A leucine flanked by arginines on the same helix sits in the middle of this site, giving a greasy patch a charged rim. The target is a calponin-homology (CH) domain-containing protein from Spirurina, and the binder is a 90-residue, two-helix minibinder.

Target: MQFDKDPSTFETAQDVADALKDGTRLCVLMNRLLDKTNALPYNAKPKMPFHKMENISNFLDAIKSYGVPEISCFQTVDLYENKQCYKVIECLRALAAVV

Starting binder: MSEEEEEEELERLVRILFRKFKEGFANLEKAEAKLLRAMRDEDASEEEREEAEEAYDRAAIRALRTIVIIVDKFERFERRRRRRRKKRRR

Folding the sequences together gives this model.
């Protein structure tokens, strides 16, 4: 998997949200929690919006099953709509609390 | 390195990297608590509130950046495993 920017150069939360936007990194992260029993399927090189949205949806379903309350989860559009990165942050914080 | 040893190394890496994941968001939670206190303090100056906002933003960036770094390390580890397995097939 190849990334466009070195993570050490990210200067805003939006820069990081852009790097998470296609859902691949979130799925890879979650897949390591599920590695031994249930691998999370995802599109590793999503070209179309629906591939990216499916990756994000699969991630969200997996974390809910793992124990993140649904009210803590962001909606798929929150990640695509450039102004709600704090909802993504809140969701990831909730995930960190249960792992 | 045997396949069993590679799997044990991966499991250690996973534990270390998820510990860093948890630490990053614990630090963010502390920064958020400080920000909320500054916003509730009617005597705080605008500069004090701005500084707390900036500290929160820096903590958020660090926590999110850690996710990207973790994933990159998993992918690099998997690429090295694939190369080792190809060499052993000879």
């Amino acid at each position: 998997m190849q990334f466009d920017k070195d993570p050490s150069t990210f200067e805003t939360a939006q820069d990081v949200a852009d790097a998470l936007k296609d859902g691949t990194r979130l799925c890879v992260l979650m897949n390591r929690l599920l590695d031994k029993t249930n691998a999370l399927p995802y599109n590793a090189k999503p070209k179309m919006p629906f591939h990216k949205m499916e990756n994000i949806s699969n991630f969200l379903d997996a974390i809910k099953s793992y124990g993140v309350p649904e009210i803590s989860c962001f909606q798929t559009v929150d990640l695509y709509e450039n102004k709600q990165c704090y909802k993504v942050i809140e969701c990831l914080r909730a995930l960190a609390a249960v792992v | 390195m045997s396949e069993e040893e590679e799997e044990e190394e991966l499991e250690r890496l996973v534990r270390i990297l998820f510990r860093k994941f948890k630490e990053g968001f614990a630090n963010l939670e502390k920064a958020e608590a400080k920000l909320l206190r500054a916003m509730r303090d009617e005597d705080a100056s605008e500069e004090e509130r701005e500084e707390a906002e900036e500290a929160y933003d820096r903590a958020a960036i660090r926590a999110l950046r850690t996710i990207v770094i973790i994933v990159d390390k998993f992918e690099r580890f998997e690429r090295r495993r694939r190369r080792r397995r190809k060499k052993r097939r000879r």

All structures and binding outcomes here are computational estimates, and none has been measured. Substitutions are always in the binder, and each step is compared with the template, the best design up to that point.

Step 1, F18H/K22S/D57E/I67R, is predicted to bind far more weakly, with no reliable pose. In the template, F18 lies against target L29, R32 and L33, K22 hydrogen-bonds to the backbone of target A96 and V99, and I67 meets target L29 and L92. D57 has no steady contact. Adding polarity to a greasy interface probably hurts, but the four effects can't be separated.

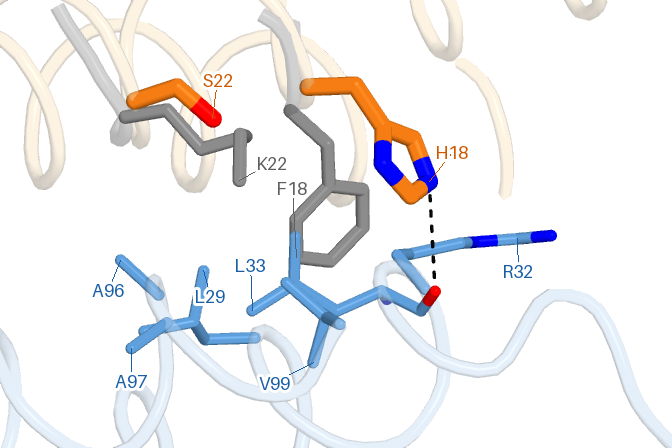
F18H and K22S near target L29, R32, A96 and V99, with old side chains gray, new ones orange and target residues blue. Here and below, any dashes link polar atoms that lie close in one sampled model; a bond that most other predictions lack is treated as absent in the text.

Step 2, I67A, is computed to be strongly unfavorable, and the model cannot place the binder with confidence. Alanine is probably too short to fill the space between target L29 and L92.

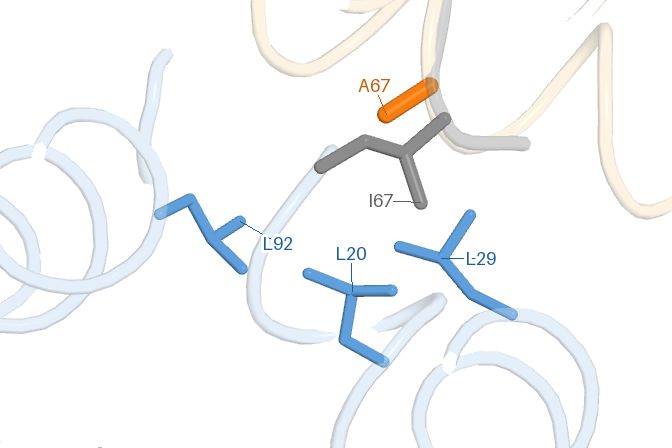
I67A with target L20, L29 and L92.

With E78F in step 3, predicted binding is again much weaker and the pose uncertain. E78, late in helix 2, only grazes target R32. Losing an acid near that arginine may matter, though so light a contact hardly explains the size of the drop.

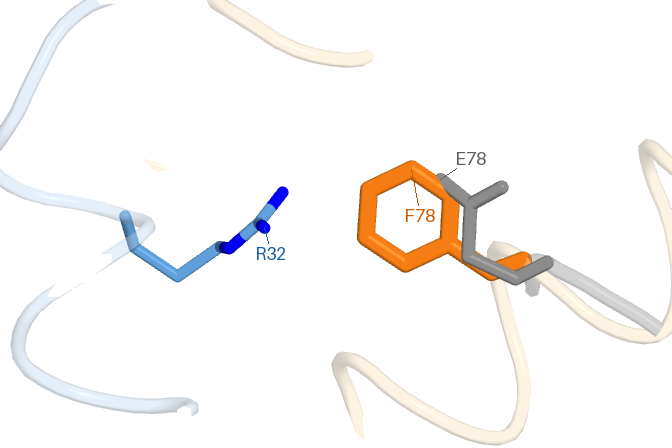
E78F beside target R32.

Step 4 tries L64F, which is computed to be very unfavorable. Leucine nestles against target A13, V16 and I89. The variant has no dependable pose, but a rigid ring may simply be too bulky there.

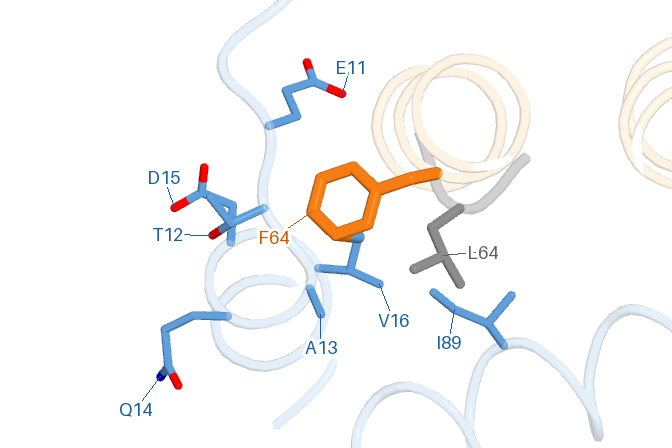
L64F among target A13, V16 and I89.

I67E, step 5, is predicted to bind far more weakly and yields no convincing complex. Glutamate would put a charge against target L29 and L92, which cannot compensate it for the water it loses.

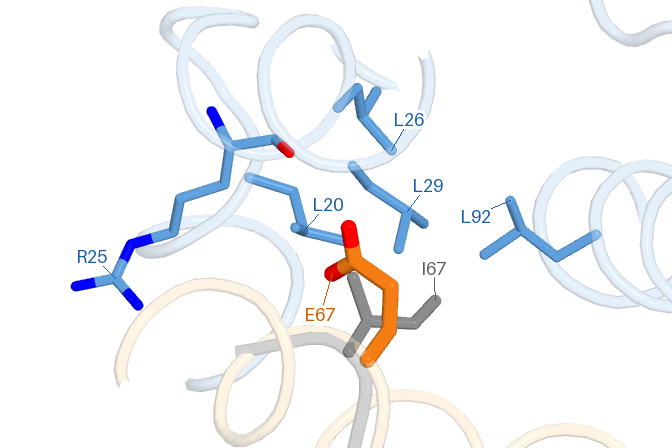
I67E with target L20, R25, L29 and L92.

Step 6 combines E7N/K22Y/F25Q/I61T and is computed to be strongly unfavorable, leaving the pose unresolved. It removes a like-charge pairing of E7 with target D35, but also replaces the hydrogen-bonding K22, the F25 ring on target L92, R93 and A96, and I61 on target E11 and T12. Lost nonpolar packing is a plausible cause.

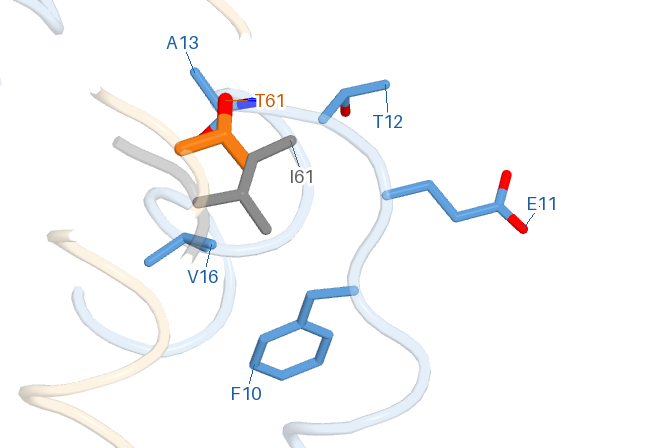
I61T near target E11, T12 and A13.

For step 7, F21M, the prediction is weaker binding. The helix 1 phenylalanine spans target L29, L95, A96 and V99, whereas methionine reaches only A96, and binder I67 also loses target L29. Hydrophobicity alone seems insufficient without the ring's breadth.

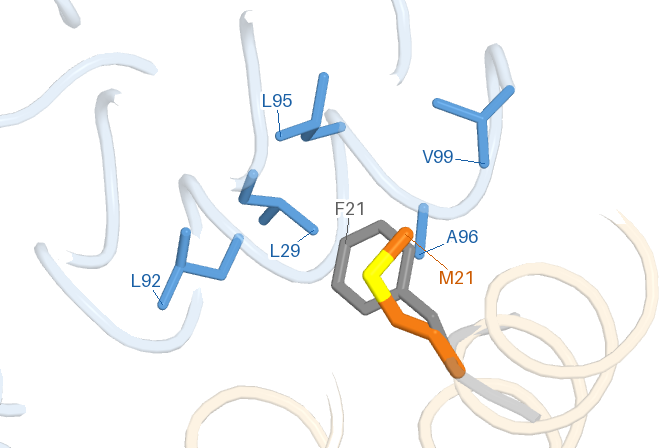
F21M with target L29, L95, A96 and V99.

Step 8, E11H/F25W/Y56M/I70V, is predicted to bind much more weakly, with no trustworthy pose. Binder E11 has no steady contact, Y56 brushes target Y86 and I89, and I70 brushes target L29. Only F25 is well packed, so an oversized tryptophan is a suspect, though it is never tested alone.

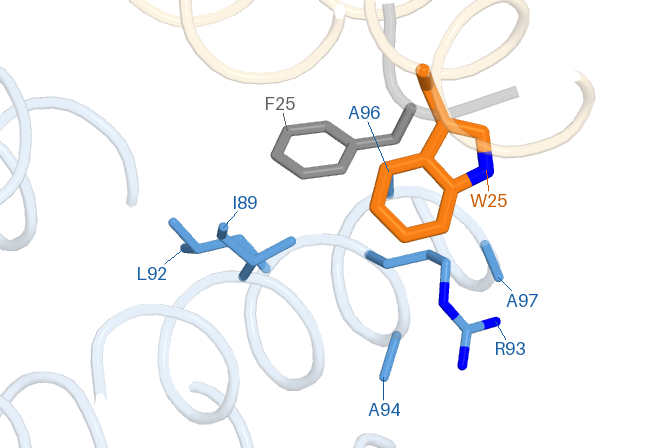
F25W laid onto the template's pose, near target L92, R93 and A96.

I67S in step 9 is computed to be unfavorable. Serine keeps neither target L29 nor L92 as a steady contact, which fits a need for nonpolar bulk. The contacts don't explain why it fares less badly than alanine.

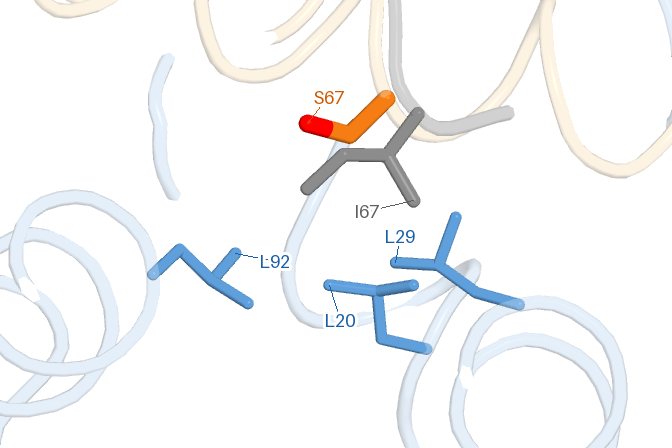
I67S with target L20, L29 and L92.

Step 10, I61V, is predicted to bind more tightly and becomes the template. Valine keeps target T12 and gives up E11, while binder F21 loses target L29. A smaller branched side chain may sit more easily against this polar loop, but no new contact accounts for the gain.

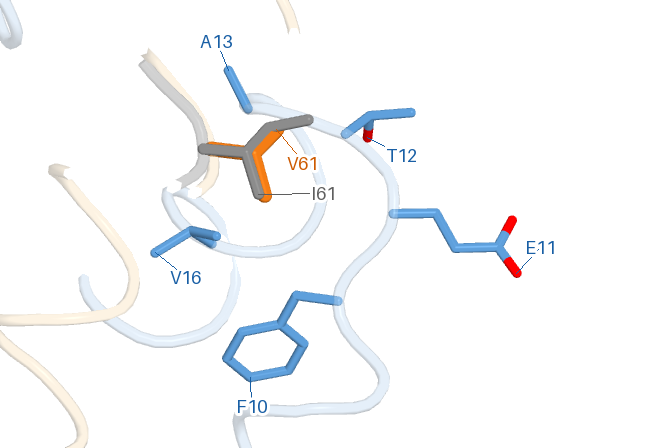
I61V near target E11, T12 and A13.

Step 11 brings K22Y/E29D/L64F/E75N and a much weaker predicted interaction, without a settled pose. Binder E29 and E75 only skim target R93 and V28, respectively, while K22 bonds to the target backbone. L64F, already computed to be very unfavorable alone, could be explanation enough.

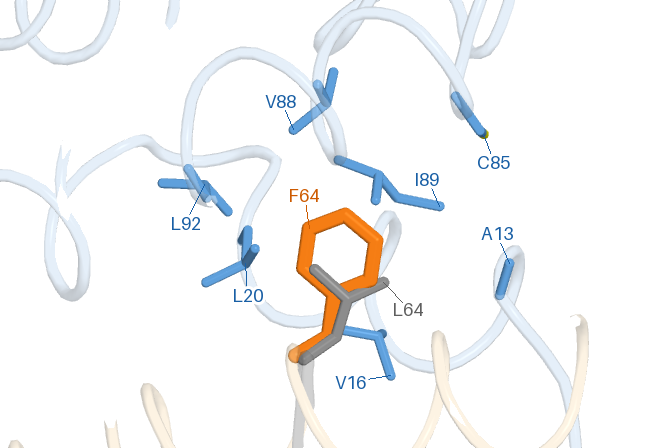
L64F with target A13, V16, I89 and L92.

V71M, step 12, is computed to be highly unfavorable, and no reliable complex emerges. Valine sits against target R25, V28 and L29, where a longer side chain may push the helices apart.

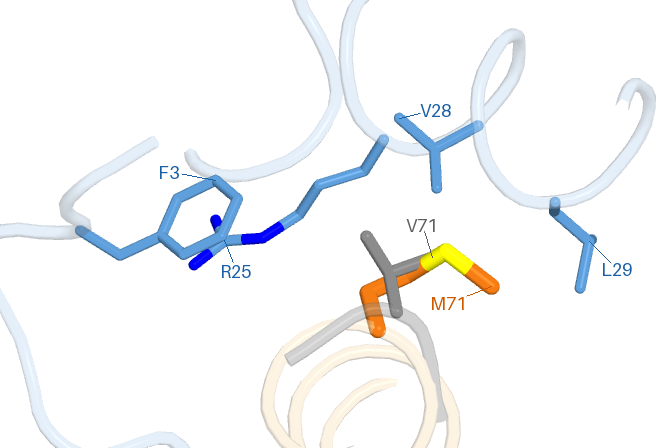
V71M laid onto the template's pose, by target R25, V28 and L29.

In step 13, F21S is predicted to bind far more weakly, with its placement uncertain. A small hydroxyl side chain presumably cannot replace a ring covering target L95, A96 and V99.

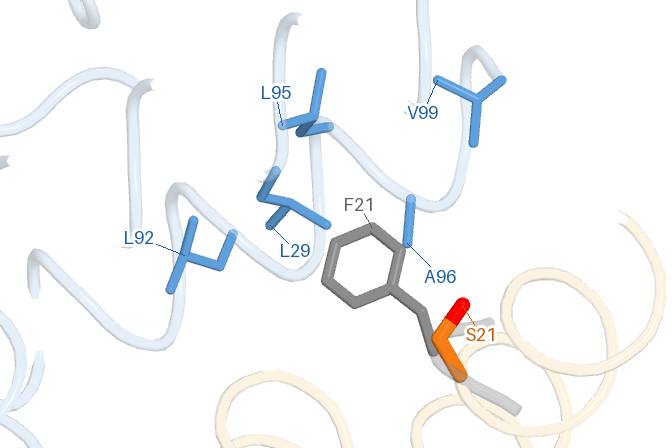
F21S with target L95, A96 and V99.

Step 14, V71A, is computed to be favorable and is carried forward. Alanine keeps target R25 and V28 and lets go of L29, which binder F21 regains. Together with the methionine result, this suggests a tight spot where less bulk lets the helices settle.

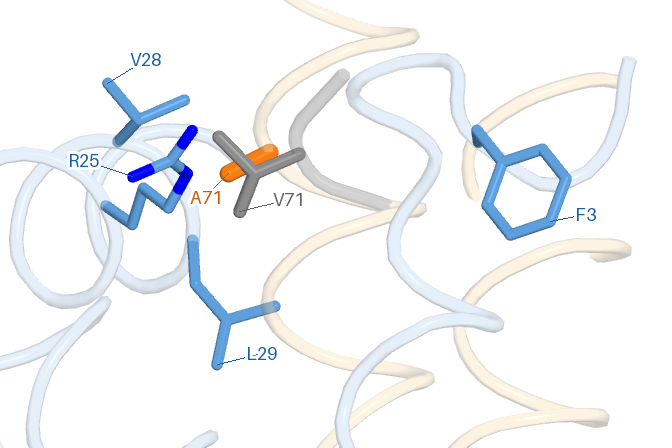
V71A by target R25, V28 and L29.

Y56V/R65F/I67Y/R81Y, step 15, is predicted to bind much more weakly. Where I67 meets only target L92, tyrosine adds L20, L26 and L29 and a hydrogen bond to the L26 backbone. However, position 65 trades target P7 and S8 for a glancing touch on V16, and V56 and Y81 make no steady contact. Binder K22 loses its bond to target A96, and binder F21 and A71 lose packing, so the added bulk may be shifting the interface.

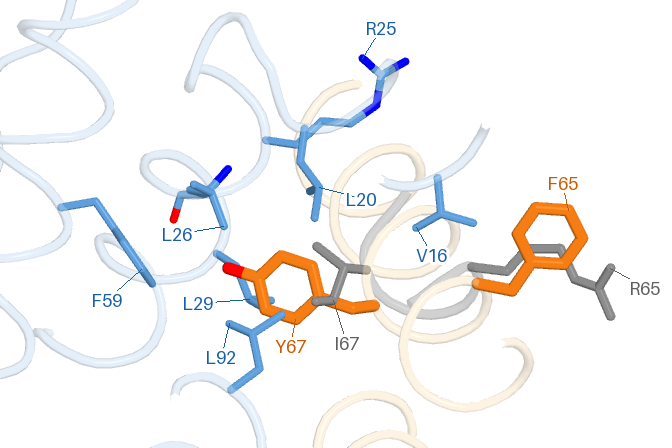
I67Y and R65F with target V16, L20, L26, L29 and L92.

Step 16, F21W/L64Q/I70E/A71E, is computed to be strongly unfavorable. Tryptophan gains target L33 and a bond to the L92 backbone but drops V99. Q64 swaps target A13 for L92, E70 leaves target L29, and E71 adds target F3. Binder F18, K22 and F25 each lose a contact, though others gain some. Polar groups on the nonpolar face may outweigh what is added.

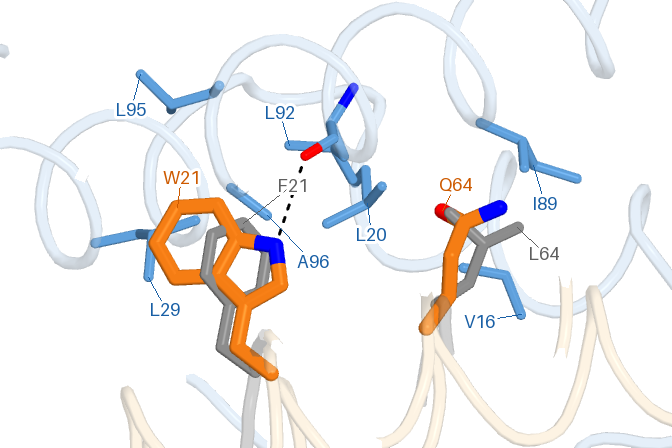
F21W and L64Q with target V16, L29, I89, L92 and L95.

With F21Y/K22R/E32V/A71D in step 17, predicted binding is far weaker. Tyrosine keeps the ring's contacts and bonds to the target L92 backbone, while D71 loses target V28 but forms a salt bridge with target R25. R22 loses the lysine's backbone bonds, and V32 gives up a salt bridge to target R93 along with a repulsion from target E90. The new polar contacts apparently don't repay the losses.

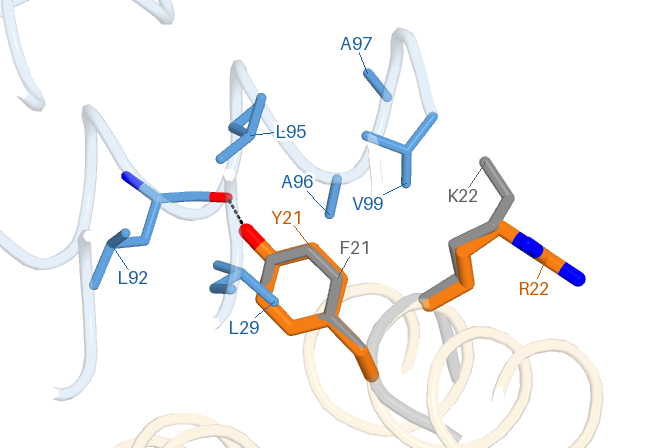
F21Y and K22R with target L29, L92, A96 and V99.

Step 18, E29T/M39L/E50R/I70A, is predicted to bind more tightly and becomes the template. T29 hydrogen-bonds to target R93, which the glutamate only skimmed. A70 eases off target L29, which binder I67 gains and binder F21 loses. Positions 39 and 50 make no steady contact before or after. The new bond or the reduced bulk could be responsible, but neither is isolated.

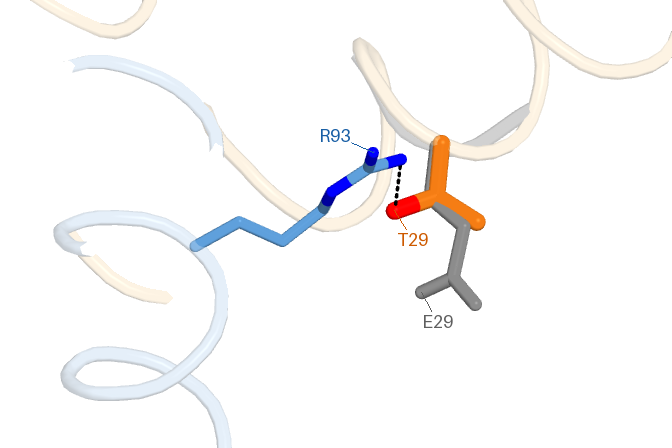
E29T beside target R93.

Step 19, F21T, is computed to be unfavorable. Threonine merely brushes target A96, leaving L95 and V99. Binder F18 picks up target V99 and binder R65 bonds to the target P7 backbone, but binder I67 and F74 lose target L92 and V28, respectively. Once more, a smaller residue seems unable to stand in for the ring.

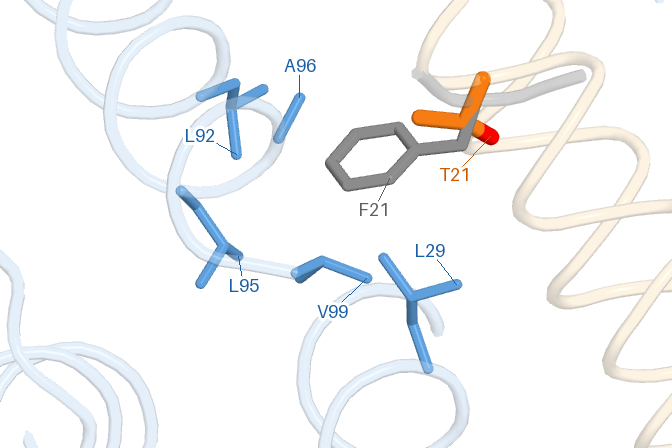
F21T with target L95, A96 and V99.

The best design is the step 18 template, carrying E29T/M39L/E50R/I61V/I70A/V71A. It has a confidently modelled interface and is predicted to bind far more tightly than the start.

Final binder: MSEEEEEEELERLVRILFRKFKEGFANLTKAEAKLLRALRDEDASEEERREAEEAYDRAAVRALRTIVIAADKFERFERRRRRRRKKRRR

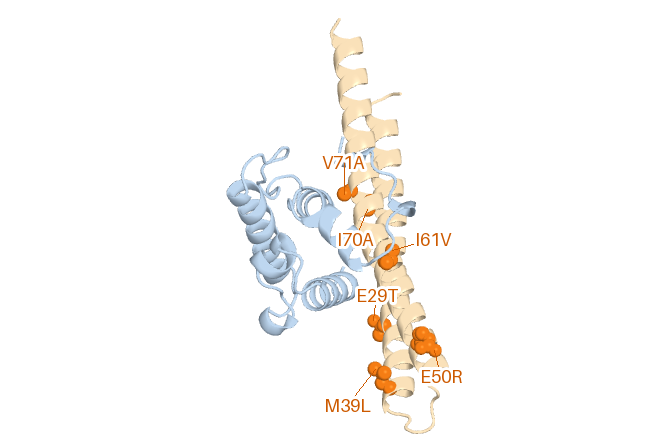
The final complex, with the target pale blue, the binder pale orange and side chains that differ from the start as orange spheres.

For this target, the predictions favor a nonpolar core with closely matched side-chain sizes. On binder helix 1, that means phenylalanine at 21 over target L95, A96 and V99. F18, F25 and the backbone-bonding K22 also carry the modelled interface, although they are only changed in combinations. On helix 2, the predictions favor leucine at 64 and isoleucine at 67, with the smaller valine at 61 and alanine at 71.

Around the rim, the final model pairs binder E7 with target K36, D72 with target R25, E78 with target R32, and both T29 and E32 with target R93. The predictions argue against shrinking 21 or 67, putting charge at 67, adding bulk at 64 or 71, and replacing the acid at 78 with a ring. They also caution against judging a substitution by its new contacts, since several variants that add some are computed to bind far more weakly.